# Designing a minibinder against a 2Fe-2S ferredoxin

A loop tyrosine, lying near a short helix rich in aspartate and glutamate, distinguishes this site on a 2Fe-2S ferredoxin from Gammaproteobacteria. A 69-residue minibinder faces it with its second and third helices.

Target sequence: MSKIIFLPNKNLIPKKKSFIMTIGKTILDIALKNNIHMQHACEKSCACSTCHCIIRKGYDALSEITEKEDDVLDKAYGVEYYSRLACQAKIINLNTDIEVEIPDVK

Starting binder sequence: SEARRLIDELRRLAGPSYDWLIRRLIRFDDEGDRHHGQRFMFRFADRAARRGEARLARIARELIAVLRQ

Structure prediction before any mutation:
Amino acid sequence: MSKIIFLPNKNLIPKKKSFIMTIGKTILDIALKNNIHMQHACEKSCACSTCHCIIRKGYDALSEITEKEDDVLDKAYGVEYYSRLACQAKIINLNTDIEVEIPDVK
Amino acid sequence: SEARRLIDELRRLAGPSYDWLIRRLIRFDDEGDRHHGQRFMFRFADRAARRGEARLARIARELIAVLRQ
Repeated sequence: MSKIIFLPNKNLIPKKKSFIMTIGKTILDIALKNNIHMQHACEKSCACSTCHCIIRKGYDALSEITEKEDDVLDKAYGVEYYSRLACQAKIINLNTDIEVEIPDVK
Repeated sequence: SEARRLIDELRRLAGPSYDWLIRRLIRFDDEGDRHHGQRFMFRFADRAARRGEARLARIARELIAVLRQ
């Protein structure tokens, strides 16, 4: 019912893609399962910002950001209010669709 | 300043789980870095809302409005 939506990105995703999402999975888990190209150089380690994404809808349906994740984001290029690391943001409820933007790499 | 008054109010009311956010808000206010201040205030408001801390969430939203000016 509720879906995760990967918004169009000029370089990676020409048209939006939506998929069914599962509580307990991260945004990165879903992206990789469905062949959405997303950088993940440090994977789950929370040591780099290559999986940086911006949540345009449904921010509250994701796990709460930790100090460690926010420290990494503080160093990322293009960070915004709704920025998360896709490897750390777990789906905690299905009350709303989640819209994810993958920012351009710098 | 109005922003500093609100940050001080948040510091007085918030429990220890907010300490890292308060430290960052104070640092960015001291440096005049309103963009980073706005981001950390959003994190604060999100935490307060998830925990049902309506008074903290209300003050955080007021500060966000101040920082957007």

All structures and binding effects here are computed, and only experiments could confirm them. Each mutant is made from the best design so far, called the baseline, and compared with it. Edited residues always belong to the binder.

## Mutant 1: Arg47Ile

Arg47, in helix 3, lies against the target's Glu64 and forms a salt bridge with it. Following Arg47Ile, the target is predicted to be bound better than by the baseline. Isoleucine keeps the packing without the charge pair, suggesting that a compact nonpolar contact is enough here. The edit is carried forward.

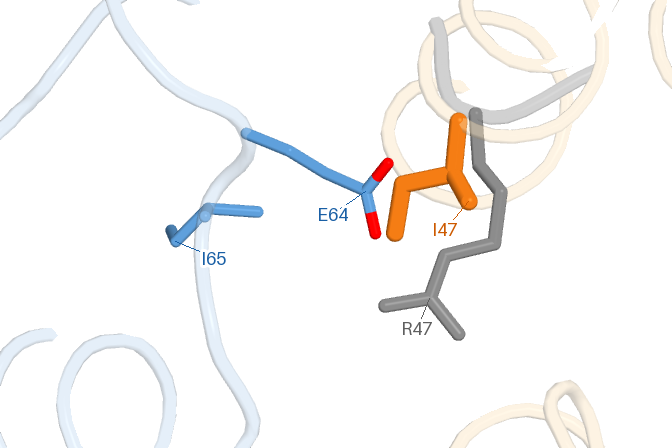
Arg47Ile, with the old side chain gray, the new one orange, and target Glu64 and Ile65 blue. In every panel, a dashed line is a polar contact in that particular model; a bond that most other predictions lack is treated as absent in the text.

## Mutant 2: Arg27Glu and Phe42Tyr

Arg27 in helix 2 grazes target Asp74, while Phe42 in helix 3 rests against target Tyr59, Tyr81 and Tyr82. Once both edits are made, the modelled interaction is severely undermined, and the baseline stands. No reliable binding geometry emerges. Glutamate may repel Asp74, or the added hydroxyl may fit poorly among the tyrosines.

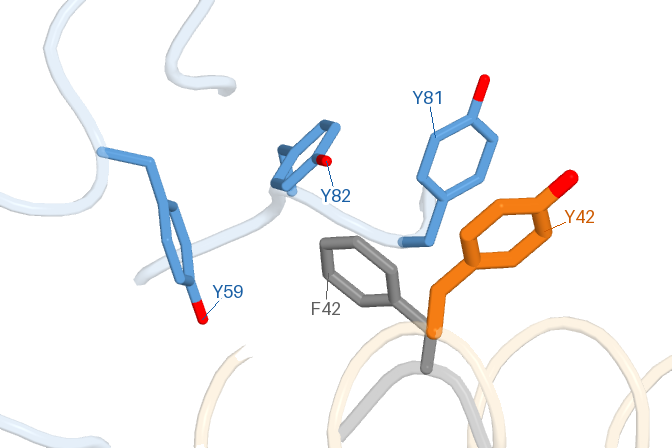
Phe42Tyr beside target Tyr59, Tyr81 and Tyr82.

## Mutant 3: Arg24Lys and Phe40Ala

Arg24 in helix 2 forms salt bridges with target Glu67, Asp70 and Asp71; Phe40 in helix 3 leans on Asp70. Predicted binding under these edits is greatly improved, and both are kept.

Lys24 pairs with target Asp70, Asp71 and Asp74, while Ala40 makes no lasting contact. Binder His35 and His36 gain hydrogen bonds to the target backbone at Val79 and Asp74, respectively. The smaller side chains may let the helices settle differently, although this comparison cannot apportion the credit.

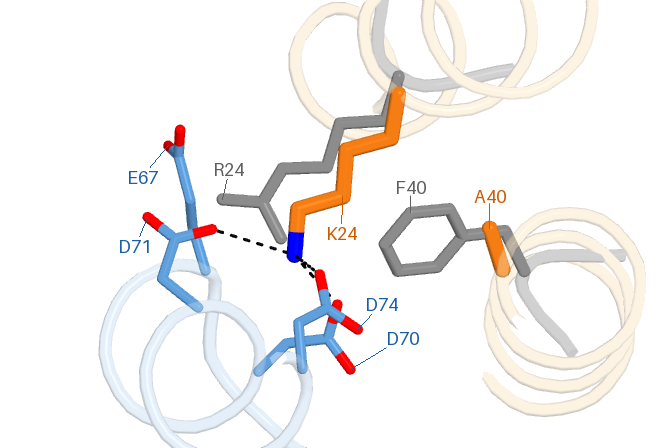
Arg24Lys and Phe40Ala with target Glu67, Asp70, Asp71 and Asp74.

## Mutant 4: Lys24Arg

Lys24, paired with the target's aspartates, reverts to arginine while Ala40 stays. Under this edit, computed affinity moves sharply downward, so lysine remains. Arginine reaches the same aspartates and adds a hydrogen bond to the target's Glu67 backbone, so the contacts do not explain the loss. The reversion does imply that lysine contributes to the preceding gain.

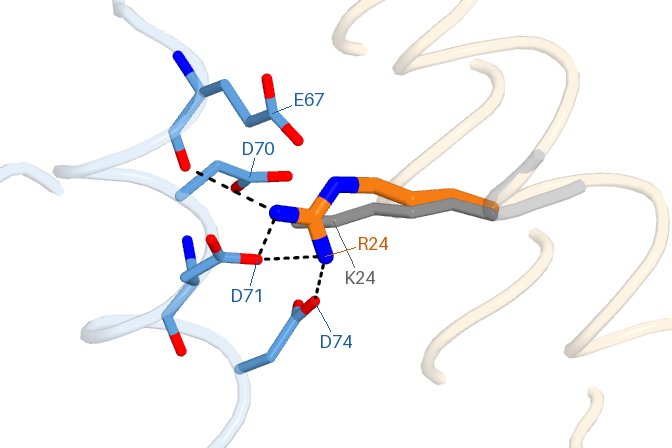
Lys24Arg with target Glu67, Asp70, Asp71 and Asp74.

## Mutant 5: Trp20Asn, His35Leu and Phe42Val

Trp20 in helix 2 covers target Thr66, Glu67 and Asp70. In helix 3, His35 bonds to the target's Val79 backbone and Phe42 meets its tyrosines. This variant's predicted binding is much weaker than that of the baseline, which is retained.

On the target, Asn20 now touches only Glu67, Leu35 meets Tyr81, and Val42 keeps only Tyr82. Binder Arg23 also loses its salt bridge to Glu67. Removal of the broad tryptophan ring is a plausible cause, but is not isolated.

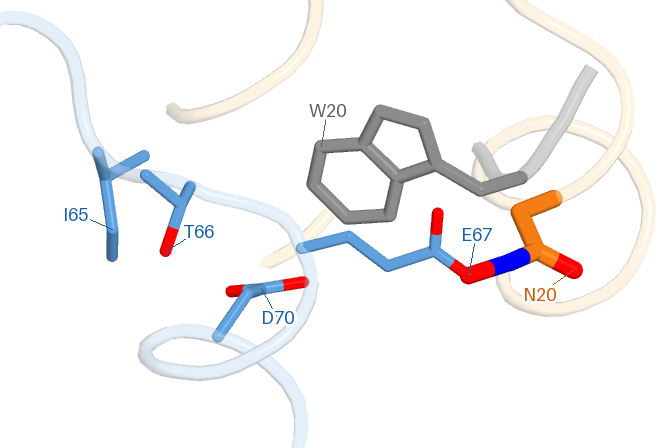
Trp20Asn with target Ile65, Thr66, Glu67 and Asp70.

## Mutant 6: Lys24Tyr

Lys24 offers a positive charge to target Asp70, Asp71 and Asp74. Once Lys24Tyr is in the sequence, affinity is expected to be far lower, and the binder cannot be placed reliably. A bulky neutral ring probably cannot replace an ammonium group among carboxylates. Lysine stays.

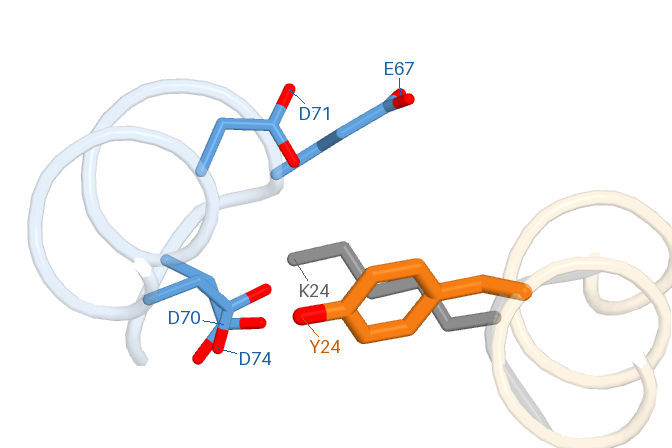
Lys24Tyr laid onto the earlier design's pose, near target Glu67, Asp70, Asp71 and Asp74.

## Mutant 7: Asp46Ile and Arg50Val

In helix 3, Asp46 and Arg50 sit near like charges, target Asp60 and Arg84 respectively. Arg50 also touches target Glu64 and hydrogen-bonds to the backbone of Tyr59 and Leu62. Following these edits, the target is predicted to be bound less well, and neither is kept.

Ile46 meets target Tyr59 and Tyr82, and Val50 meets Asp60. However, Arg50's backbone bonds vanish, as do contacts from binder His35 and Gln38. These losses may outweigh any relief of repulsion.

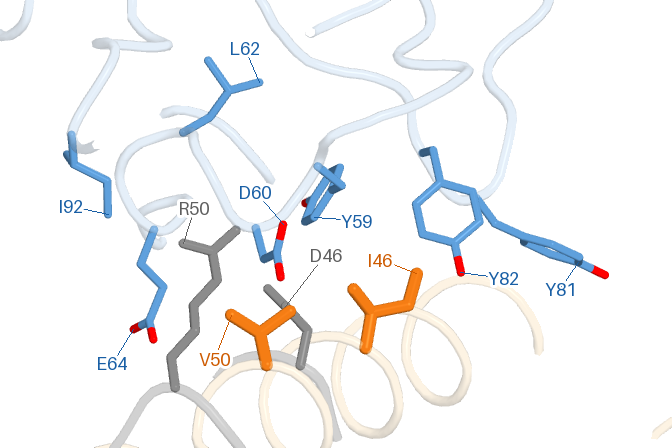
Arg50Val and Asp46Ile with target residues including Tyr59, Asp60, Leu62, Glu64 and Tyr82.

## Mutant 8: Phe42Ile

Phe42 contacts target Tyr59, Tyr81 and Tyr82. Once Phe42Ile is made, the computed interaction is roughly preserved, leaving the baseline unchanged. Isoleucine loses Tyr59, but binder Asp46 now touches that ring, perhaps compensating. An aromatic side chain appears unnecessary here.

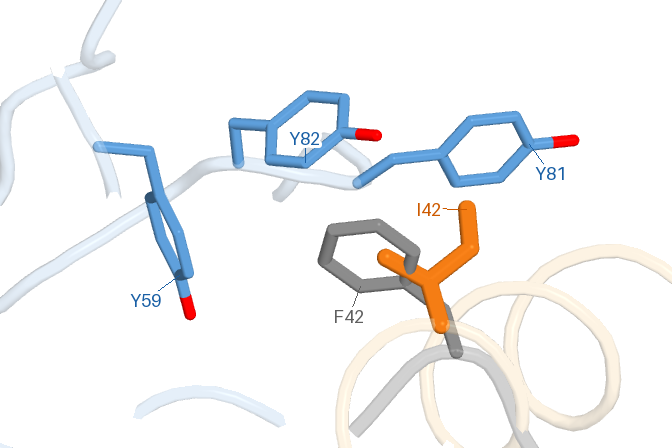
Phe42Ile with target Tyr59, Tyr81 and Tyr82.

## Mutant 9: Phe42Glu

The same ring, set against the target's tyrosines, now gives way to a carboxylate. Predicted binding under Phe42Glu is essentially preserved, and Phe42 stays. Glutamate touches only target Tyr81, while binder Asp46 again picks up Tyr59. Extensive packing from position 42 therefore seems dispensable.

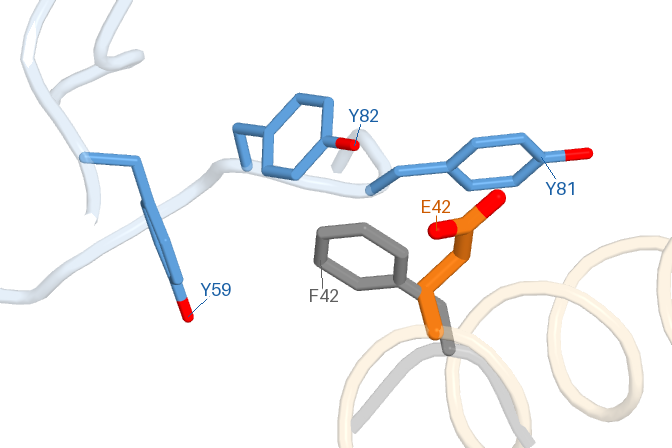
Phe42Glu with target Tyr59, Tyr81 and Tyr82.

## Mutant 10: Arg27His, Gln38Ser and Arg39Gln

Arg27 brushes target Asp74. In helix 3, Gln38 hydrogen-bonds to target Tyr81, and Arg39 pairs with Asp74 while lying along the target's Val79–Tyr81 loop. Under these edits, modelled affinity hardly moves, and none is adopted.

His27 makes no persistent contact, Ser38 still touches Tyr81, and Gln39 bonds to that tyrosine's backbone. This new bond may offset the lost polar contacts.

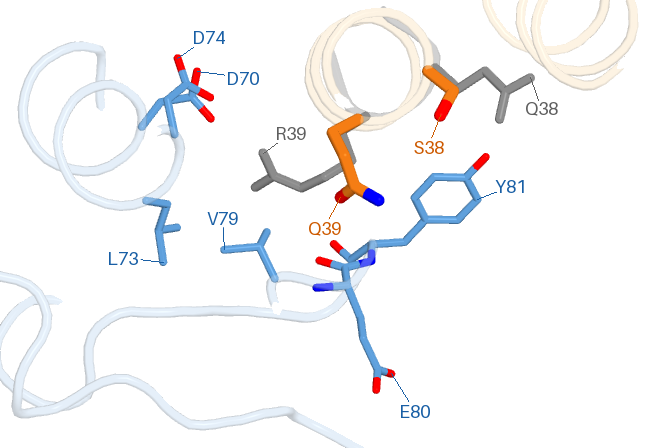
Arg39Gln and Gln38Ser with target residues including Asp74, Val79, Glu80 and Tyr81.

## Mutant 11: His36Leu, Arg39Ile and Met41Ala

In helix 3, His36 bonds to the target's Asp74 backbone, Arg39 spans Asp74 and the Val79–Tyr81 loop, and Met41 has no stable target partner. This variant's predicted binding is stronger than the baseline's, and all three edits are carried forward.

Leu36 rests on Asp74, Ile39 keeps the loop contacts, and Ala41 remains unengaged. Binder Ile64, in helix 4, now reaches target Tyr81. Nonpolar packing around this loop may explain the gain, though no single edit can claim it.

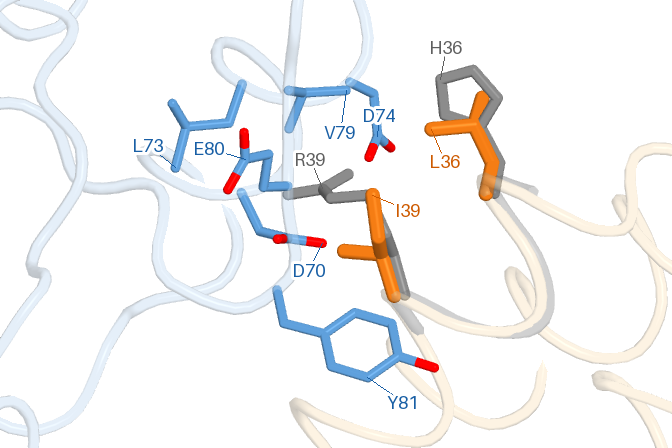
Arg39Ile and His36Leu with target residues including Asp74, Val79, Glu80 and Tyr81.

## Mutant 12: Lys24Arg

In the new baseline, Lys24 still pairs with target Asp70, Asp71 and Asp74. Once arginine is in the sequence, affinity is expected to be lower, so lysine is retained. The salt bridges persist, and binder Arg27 adds another to Asp74. The contacts again leave the loss unexplained, but charge alone seems insufficient.

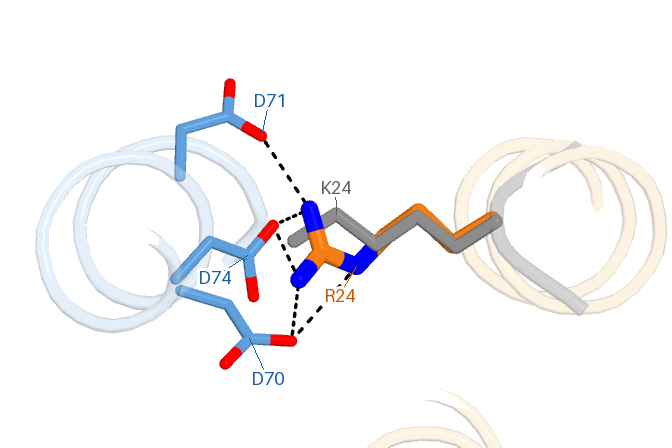
Lys24Arg with target Asp70, Asp71 and Asp74.

## Mutant 13: Trp20Ala and Arg43Phe

Trp20 covers target Thr66, Glu67 and Asp70. Arg43, in helix 3, pairs with Asp70, touches target Ile65, and hydrogen-bonds to Tyr59 and the backbone of Tyr81 and Ser83. Following these edits, the target is predicted to be bound far worse, and both are discarded.

No dependable arrangement of the complex results. Alanine lacks tryptophan's surface and phenylalanine lacks arginine's charge and hydrogen-bond donors, so either or both could be responsible.

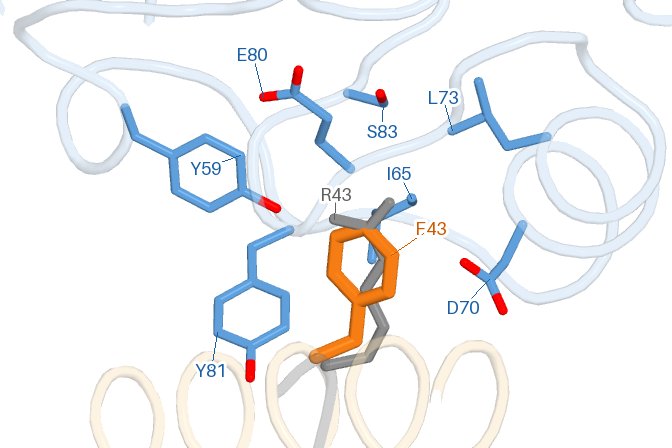
Arg43Phe laid onto the earlier design's pose, with target residues including Tyr59, Ile65, Asp70, Tyr81 and Ser83.

## Mutant 14: Gly15Pro and Leu36His

Gly15 lies in a loop without sustained target contact; Leu36 rests on target Asp74. Once both edits are made, the modelled interaction is about the same, and the baseline stands. Pro15 stays unengaged, while His36 recovers its bond to the Asp74 backbone. This hints that leucine is not the main source of mutant 11's gain.

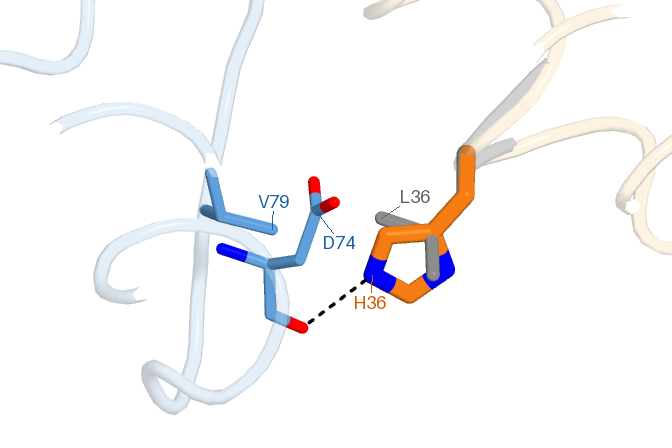
Leu36His with target Asp74 and Val79.

## Mutant 15: Gln38His, Ile39Met and Arg50Lys

Gln38 bonds to target Tyr81, Ile39 lines that tyrosine's loop, and Arg50 bonds to the target backbone at Tyr59 and Leu62. Predicted binding under these edits is greatly impaired, and none is kept.

His38 preserves the hydrogen bond, but Met39 loses target Val79, and Lys50 loses the Tyr59 bond while reaching target Asp60 and Ile92. Binder His35 and Ile64 also leave the Tyr81 loop. Several small disruptions may add up.

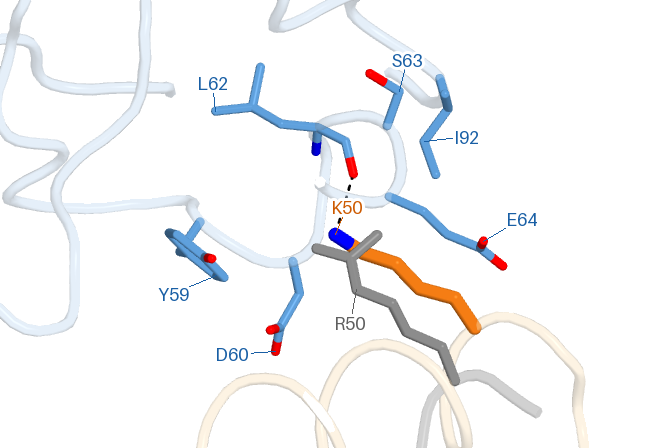
Arg50Lys with target residues including Tyr59, Asp60, Leu62, Glu64 and Ile92.

## Mutant 16: Gln38Phe and Asp46Ser

Gln38 both touches and hydrogen-bonds to target Tyr81; Asp46 lies near target Asp60. Under these edits, computed affinity falls steeply, so the baseline remains. Phe38 meets Tyr81 without the bond, Ser46 only skims target Tyr59 and Asp60, and binder Ile64 loses Tyr81. Since mutants 8 and 10 tolerate losing that bond, phenylalanine's bulk or the serine edit may matter more.

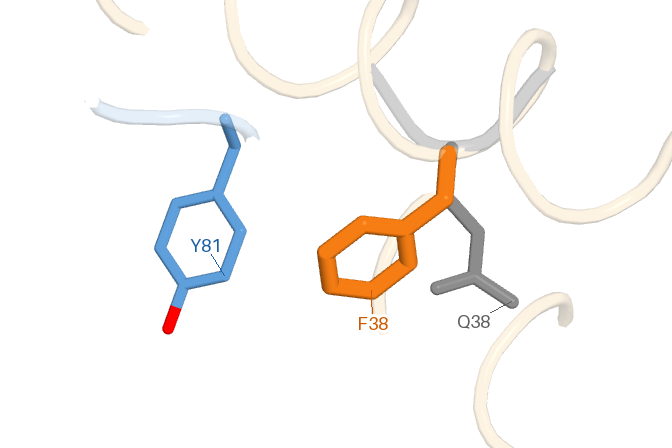
Gln38Phe beside target Tyr81.

## Mutant 17: Ile47Val

Ile47 sits against target Glu64. Once Ile47Val is in the sequence, expected affinity is about unchanged, and isoleucine stays. Valine keeps the contact, suggesting that either branched side chain suffices.

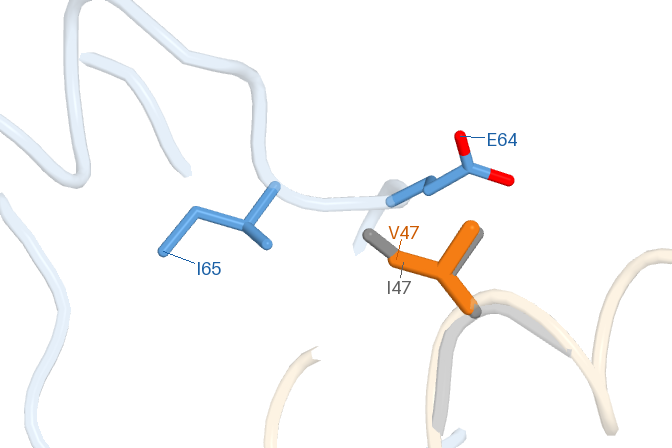
Ile47Val with target Glu64 and Ile65.

## What this target wants from a binder

The best design is mutant 11, predicted to bind far better than the start. It carries Arg24Lys, His36Leu, Arg39Ile, Phe40Ala, Met41Ala and Arg47Ile.

Final sequence: SEARRLIDELRRLAGPSYDWLIRKLIRFDDEGDRHLGQIAAFRFADIAARRGEARLARIARELIAVLRQ

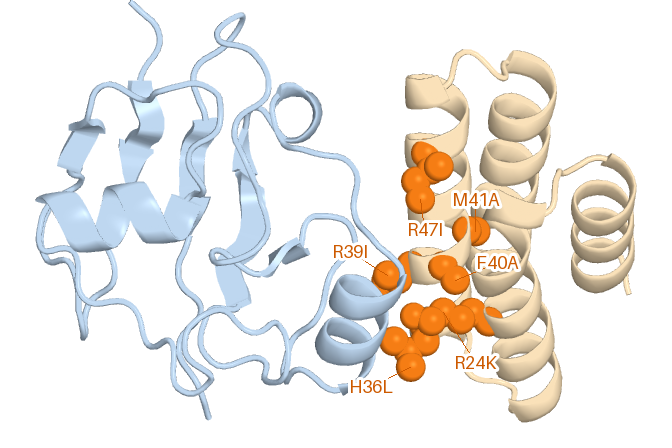
The final complex, with the target pale blue, the binder pale orange, and side chains that differ from the start as orange spheres.

Against the target's acidic helix, the predictions favor lysine at binder position 24, accompanied by Trp20 for packing and Arg23 for a salt bridge. Binder Arg43 and Arg50 supply hydrogen bonds to the target backbone, although neither is edited alone. Around target Tyr81, they favor a combination of nonpolar Ile39 and Ile64 with polar Gln38. Against target Glu64, isoleucine or valine suits position 47. Position 42 accepts phenylalanine, isoleucine or glutamate, and position 36 appears to accept leucine or histidine.

The predictions argue most directly against arginine or tyrosine at position 24. With less certainty, because the edits come in groups, they discourage replacing Trp20, Arg43 or Arg50, putting phenylalanine at 38, or combining glutamate at 27 with tyrosine at 42.